# Reading a minibinder interface on a Thermoflexus DUF1858 protein

The target was a DUF1858 domain-containing protein from Thermoflexus. Its binding site combined a largely nonpolar loop with neighbouring helical surfaces bearing hydrophobic and acidic side chains. All structures and binding changes here were predicted by a computational model, not observed in experiments.

Target sequence: MIDPEWSIEELMERYPASREILVRYGMWCPVCTLSGLETLADAARVYGVEIERLIREIESKARASS

Starting binder, 94 residues: SRREELIQLALKILREKAKAMGFSEEQIEAVLQYFLRTMVVFEKLGISAEEGEKLKERVRREVEAIEDPEQRKLGEGEHEAFSYAVNIVKAAEN

Predicted structure:
């Protein structure tokens, strides 16, 4: 179950498939300092993306990868 | 507000710098979004100018450690964006 309050770094560790989705939304970056401080909810707010939609996309990608 | 004005100015300057660095349109947008995400984090966590400077140094070291040249270049743009975020915090403390 994806928690919107996980850091981006924590999300990517638990759900490697999330990286592709995050890249599409501009939420992923090579600098780990921000990824360790920023939550999924924070990044979604900046991009104007509904958090539930974002979570569904990540979960869907994770299933497709299996 | 003054904060919003500084943010808009930083976005304009960062776009120009990213173009000069040879970034694609997608990479330019990534740099600008990184700046905005940094500002959100700084506001949420109440990052002081002193803390911002320490974090900026961590970002610089992380960029220097990136092995892939293309990702390192993008990381350099992100470090620049982070620097502008720190500068906005500094301006707010004065």
């Amino acid at each position: 179950m994806i928690d919107p309050e996980w850091s981006i770094e924590e999300l990517m560790e638990r759900y490697p498939a999330s990286r592709e989705i995050l890249v599409r939304y501009g939420m992923w970056c090579p600098v780990c300092t921000l990824s360790g401080l920023e939550t999924l909810a924070d990044a979604a707010r900046v991009y104007g993306v509904e958090i539930e939609r974002l979570i569904r996309e990540i979960e869907s990608k994770a299933r497709a990868s299996s | 507000s003054r904060r919003e004005e500084l943010i808009q100015l930083a976005l304009k300057i960062l776009r120009e710098k990213a173009k000069a660095m040879g970034f694609s349109e997608e990479q330019i947008e990534a740099v600008l979004q990184y700046f905005l995400r940094t500002m959100v984090v700084f506001e949420k966590l109440g990052i002081s100018a002193e803390e911002g400077e320490k974090l900026k140094e961590r970002v610089r070291r992380e960029v220097e450690a990136i092995e892939d040249p293309e990702q390192r270049k993008l990381g350099e743009g992100e470090h620049e964006a982070f620097s502008y975020a720190v500068n906005i915090v500094k301006a707010a403390e004065n």

Each variant was built on the best design so far, the incumbent, and compared with it. Edits always refer to the binder.

## The polar contacts and the middle of helix 2

The first variant combined E62R and E78H. Binder E62, on helix 3, had hydrogen-bonded to target T33 and the backbone of C32 and T33, while E78, on helix 4, lay against target P30 and V31. With these edits, the binder was predicted to bind far less avidly. No reliable pose emerged. Arginine cannot replace a carboxylate as a hydrogen-bond acceptor, a plausible cause, though E78H could also have contributed.

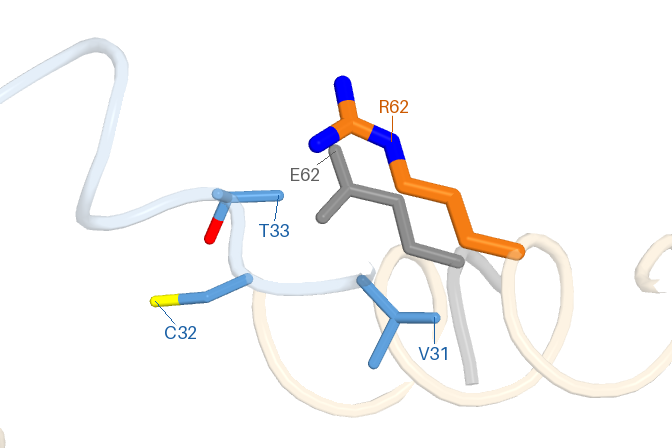
E62R beside target V31, C32 and T33, with the old side chain gray, the new one orange and target residues blue. These views use one predicted model apiece and draw its polar contacts as dashes; a bond that most other predictions lack is treated as absent in the text.

V40I and V41L enlarged neighbours on helix 2. V40 had touched target D42 and V46, and V41 target L34, L37 and E38. Per the model, the pair probably impaired recognition severely. The binder could not be placed with confidence, perhaps because this patch had little spare room.

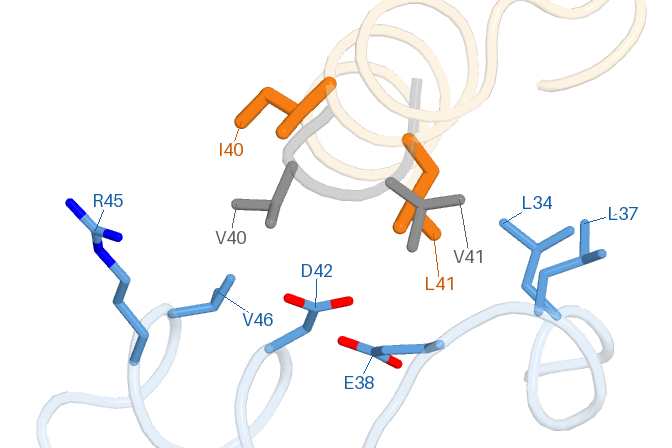
V41L and V40I with target L34, L37, E38, D42 and V46.

Next came R37F with E62K. Binder R37 had formed a salt bridge with target E38, hydrogen-bonded to the M27 backbone and touched L34 and V46; E62 held target C32 and T33. The predicted interface was much less stable, with no dependable pose. Both polar anchors had been replaced at once, so their shares of the loss could not be separated.

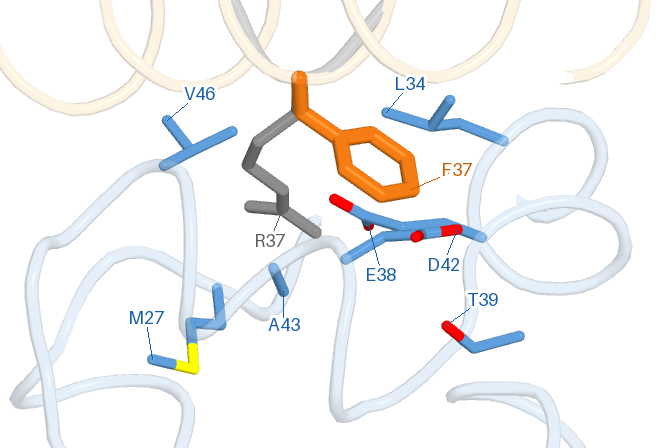
R37F, overlaid on the earlier pose, with target M27, L34, E38 and V46.

L45S shortened a helix 2 residue that rested on target L37. Predicted binding was likely worse than the incumbent's, and the pose became uncertain. Serine was presumably too short to cover that leucine.

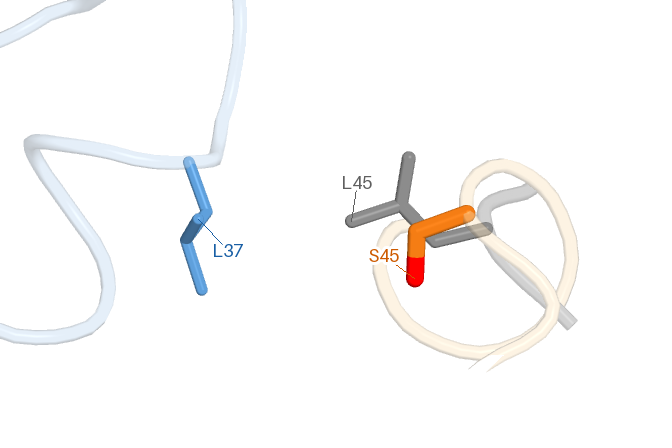
L45S beside target L37.

## The edges of the site and the target loop

Q33F and E78L replaced binder residues touching target Y47 and target P30 and V31, respectively. Predicted affinity showed no real departure from the incumbent, so neither edit was kept. F33 added target V46 and L78 added target C29, but the extra contacts brought no evident net benefit.

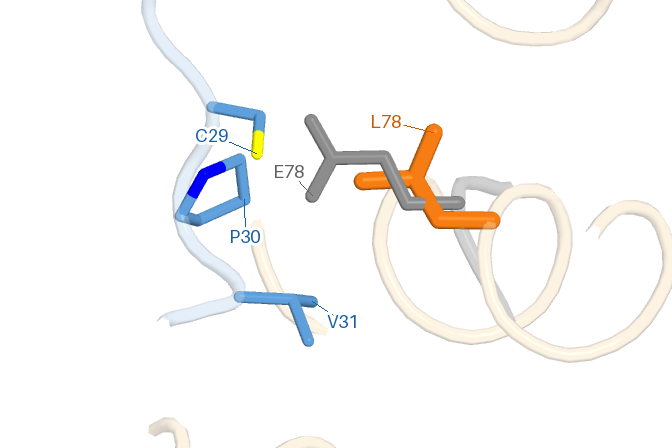
E78L with target C29, P30 and V31.

Y34F removed the hydroxyl from a ring lying on target C29, V31 and L34, while E62R again replaced the partner of target C32 and T33. Following these edits, modelled binding was sharply reduced, and no trustworthy pose remained. E62R was the likelier culprit, having appeared in an earlier large loss, but Y34F was not tested alone.

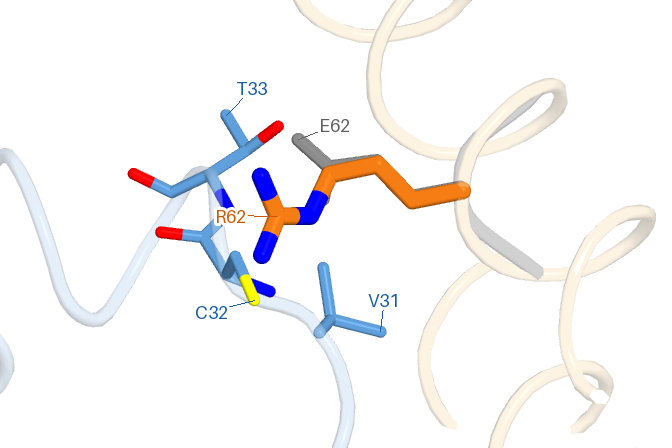
E62R, overlaid on the earlier pose, with target V31, C32 and T33.

R58Q and G75S altered peripheral positions: R58 had only grazed target T33, and G75 target P30 and V31. With this pair, the binder was expected to bind less avidly. Its placement became doubtful, which such faint contacts did little to explain.

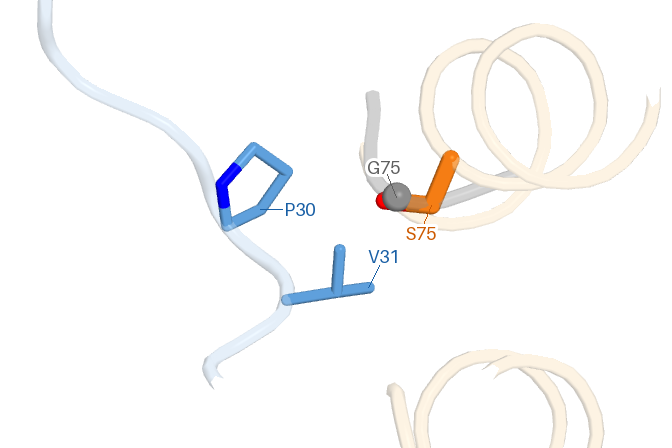
G75S near target P30 and V31.

Q33Y came with L74A, changing the binder residues against target Y47 and P30, respectively. Per the model, this variant probably enhanced recognition, and it became the incumbent. Y33 covered target V46 and Y47, while A74 made no lasting contact. Target V31 gained binder E62 as a neighbour and lost Y34 and E78. An aromatic ring plausibly suited the V46 and Y47 patch, but phenylalanine had reached it too without a net gain, so the tyrosine hydroxyl or the trimming at 74 may have mattered.

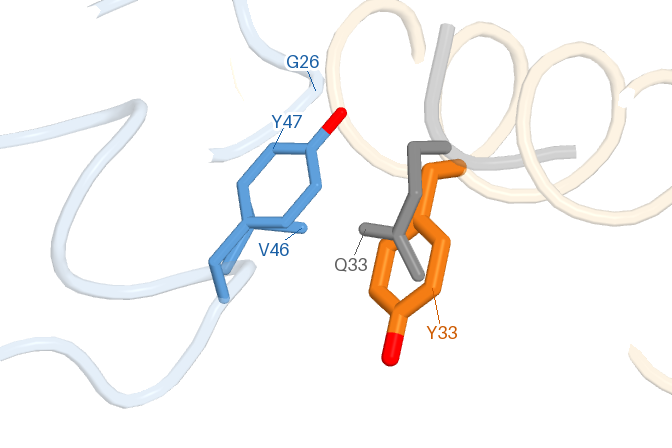
Q33Y with target G26, V46 and Y47.

## Around target T33, L34 and L37

Y34M and V41N replaced a ring on target C29 and L34 and a valine on target L34, L37 and E38. The modelled interface was far less stable and had no convincing pose. A polar amide probably suited the leucines poorly, although losing the ring could also have hurt.

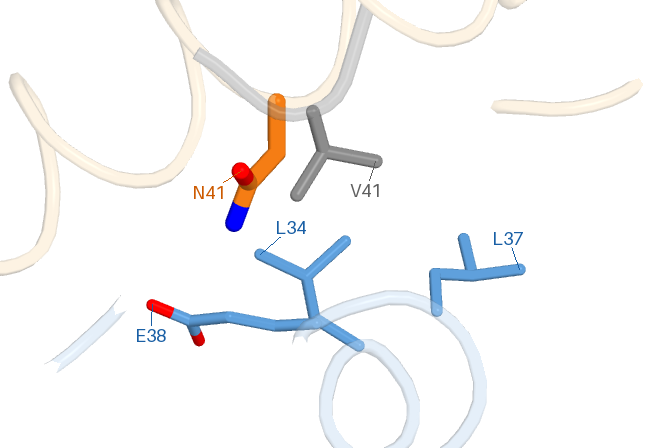
V41N with target L34, L37 and E38.

T38L and F82W enlarged residues that had merely brushed target L34 and T33, respectively. Predicted binding was likely better than the incumbent's, and both edits were carried forward. L38 now rested on target L34 and W82 on target T33. Binder R37 lost its packing against target E38, and E62 against target T33, but their polar bonds survived. The larger nonpolar groups probably filled loose space, though neither could be credited alone.

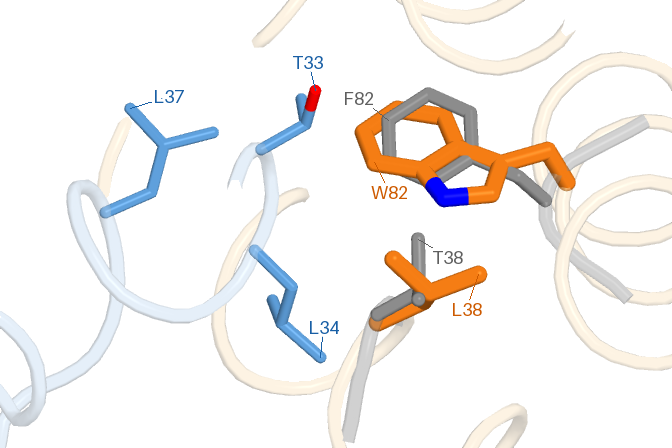
F82W and T38L with target T33, L34 and L37.

V41M, on its own, lengthened the valine beside target L34, L37 and E38. Predicted affinity declined steeply from the incumbent. M41 touched target L34, E38 and D42 but lost L37, suggesting that the longer chain could not fit the valine's space and turned toward the acidic residues.

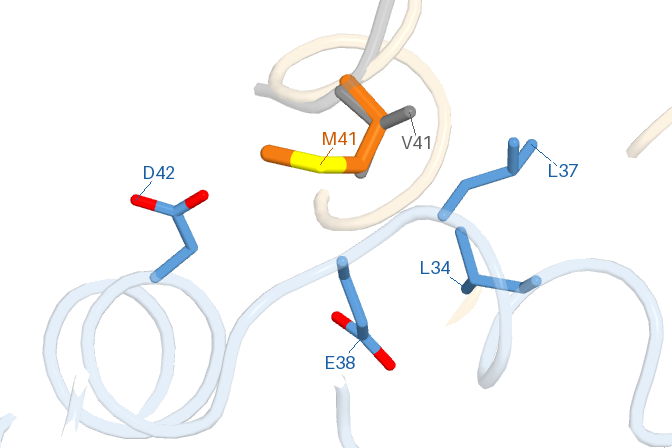
V41M with target L34, L37, E38 and D42.

L45K put a charged residue where leucine had met target L37. Following this edit, computed binding was enhanced, and the variant became the incumbent. K45 still lay against target L37. Unlike serine, lysine has a long hydrocarbon stem, which plausibly preserved the cover. Its charge may have complemented the acidic target surface, although no new salt bridge appeared.

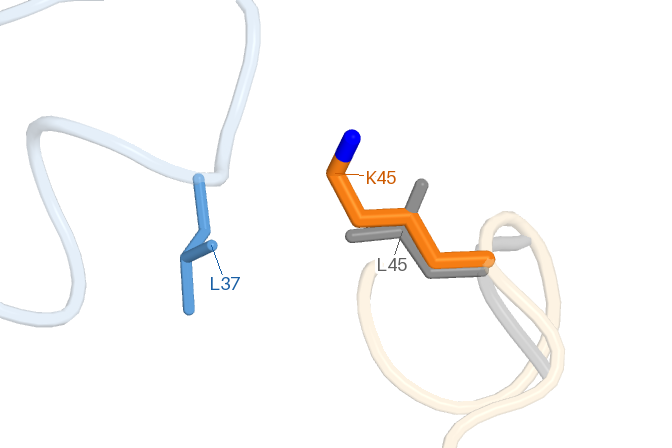
L45K beside target L37.

## Helix 4 and the target's hydrophobic patches

Q71M was paired with E78L. Q71 had skimmed target W28 and P30, and E78 had touched target P30. With these edits, the binder was predicted to bind more avidly, and both were kept. M71 settled on target W28 and L78 on target V31 and L34, while binder Y34, R37 and L38 lost contact with L34. Nonpolar side chains plausibly matched this stretch better. Since E78L had earlier been part of a neutral pair, the gain may have depended on M71 or the intervening edits.

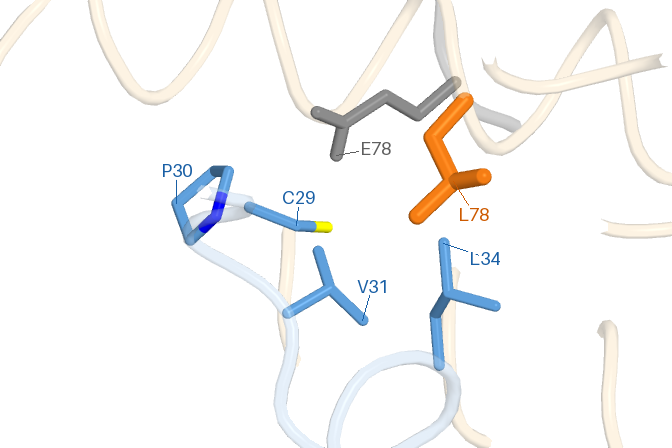
E78L with target C29, P30, V31 and L34.

Y33L and L55H changed the ring on target V46 and Y47 and a helix 3 leucine then touching target T33. Per the model, they probably impaired recognition. L33 kept only target Y47, and H55 touched target T33 and L37. Target L34 shifted from binder L78 back to Y34, R37 and L38. Reduced cover of V46 or a polar ring beside L37 could each have been responsible.

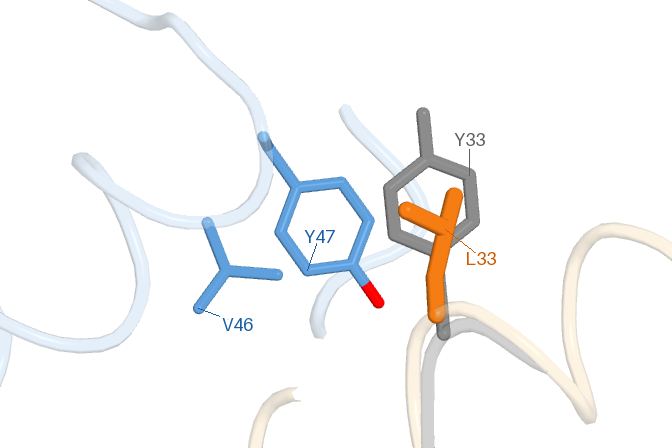
Y33L with target V46 and Y47.

## The central contacts of helices 2 and 3

R37Q came with L78K. R37 had bonded to target E38, Y47 and the M27 backbone, and L78 lay on target V31 and L34. The predicted interface was much less stable, and the pose was unresolved. Glutamine could not supply the salt bridge, and lysine brought charge to a nonpolar patch; either might have been costly.

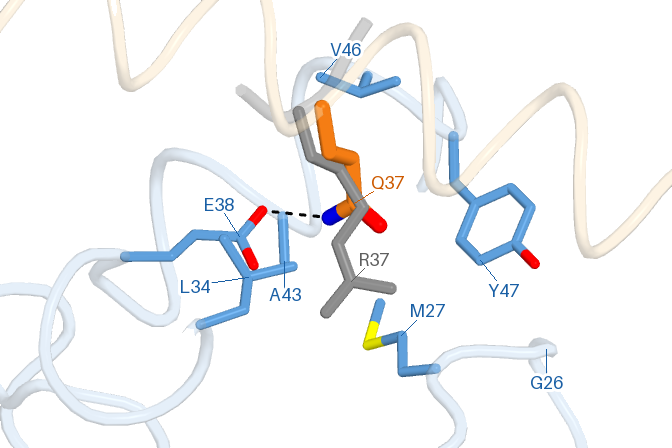
R37Q with target M27, E38, V46 and Y47.

E62W alone replaced the glutamate touching target V31 and hydrogen-bonded to C32 and T33. Predicted binding was likely far worse than the incumbent's, with no credible pose. This isolated position 62 and suggested that bulk could not substitute for the carboxylate's hydrogen bonds.

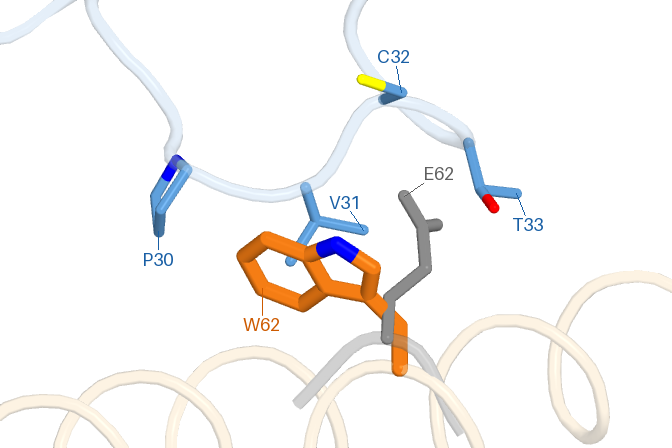
E62W, overlaid on the earlier pose, with target P30, V31, C32 and T33.

Y34W enlarged the ring on target C29, while R37A truncated the partner of target M27, E38, V46 and Y47. Predicted affinity fell far below the incumbent's. W34 hydrogen-bonded to the target W28 backbone and touched W28, P30 and L34; binder L38 gained target L34, and L78 target P30. A37, however, scarcely reached target E38 and V46. The added contacts apparently could not repay the loss of arginine's network.

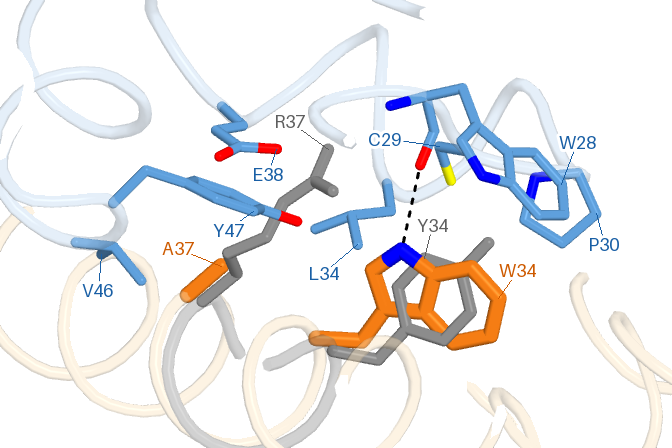
R37A and Y34W with target W28, P30, L34, E38, V46 and Y47.

V41Y and E62M replaced the valine on target L37 and E38 and the glutamate bonded to target C32 and T33. Following these edits, modelled binding was greatly reduced, with no secure placement. Crowding at 41 and lost hydrogen bonds at 62 were both plausible causes.

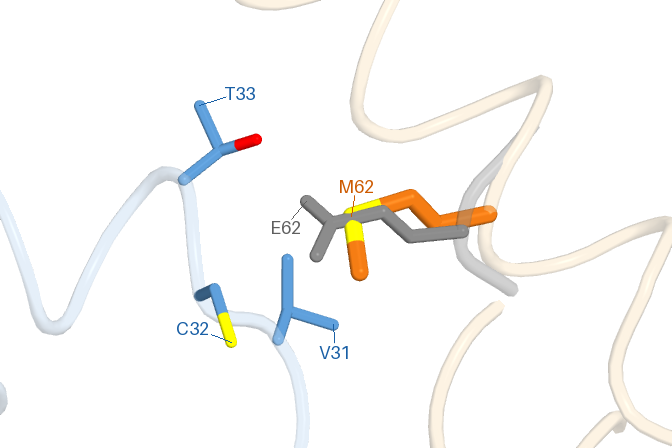
E62M, overlaid on the earlier pose, with target V31, C32 and T33.

V41A shrank that same valine against target L37 and E38. With this edit, the binder was predicted to bind less avidly. A41 retained only target L37. Binder M71 lost target W28, and target L34 again passed from L78 to Y34, R37 and L38. Alanine probably underfilled the space, a milder fault than methionine's apparent overfilling.

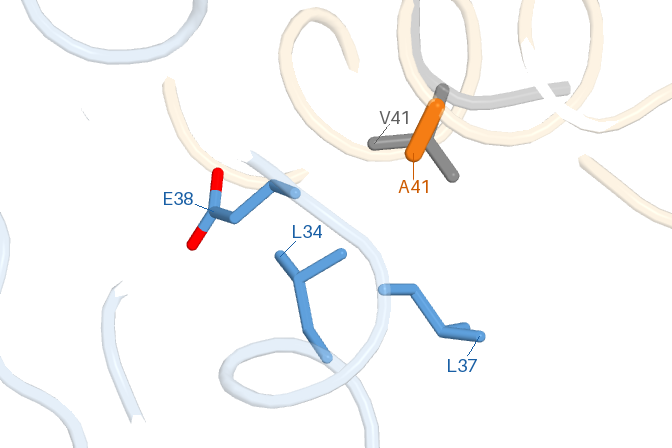
V41A with target L34, L37 and E38.

## What this target wanted from a binder

The best design carried Q33Y, T38L, L45K, Q71M, L74A, E78L and F82W. It was predicted to bind far better than the start, with a confidently modelled interface.

Final sequence: SRREELIQLALKILREKAKAMGFSEEQIEAVLYYFLRLMVVFEKKGISAEEGEKLKERVRREVEAIEDPEMRKAGEGLHEAWSYAVNIVKAAEN

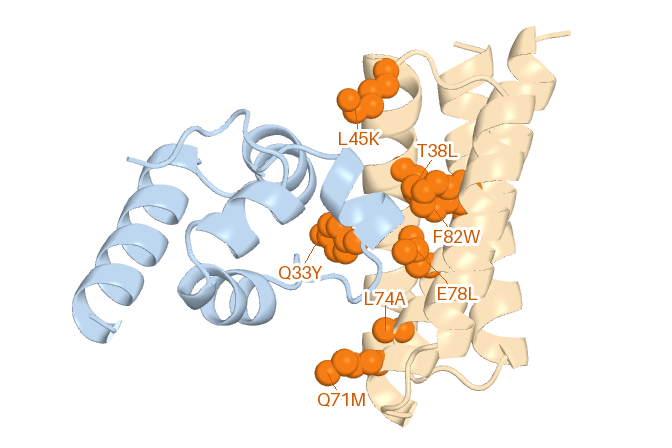
The final complex, with the target pale blue, the binder pale orange and side chains differing from the start as orange spheres.

The predictions favored keeping two polar anchors: binder R37, bonding to target E38, Y47 and the M27 backbone, and binder E62, bonding to target C32 and T33. Every variant replacing either fared far worse, although only position 62 was tested alone. Binder K44 also formed salt bridges with target E5 and D42 but was never varied.

Against target L37, the model preferred a compact valine at binder position 41 and a long side chain at 45, where lysine beat leucine. Around these, it favored binder Y33 on target V46 and Y47, M71 on target W28, L78 on target V31 and L34, and W82 on target T33 and L34, alongside L38 and A74. All six arrived in pairs, so their individual value remained uncertain.

The predictions argued against resizing binder V41, shortening position 45 to serine, or trading either polar anchor for additional hydrophobic contact.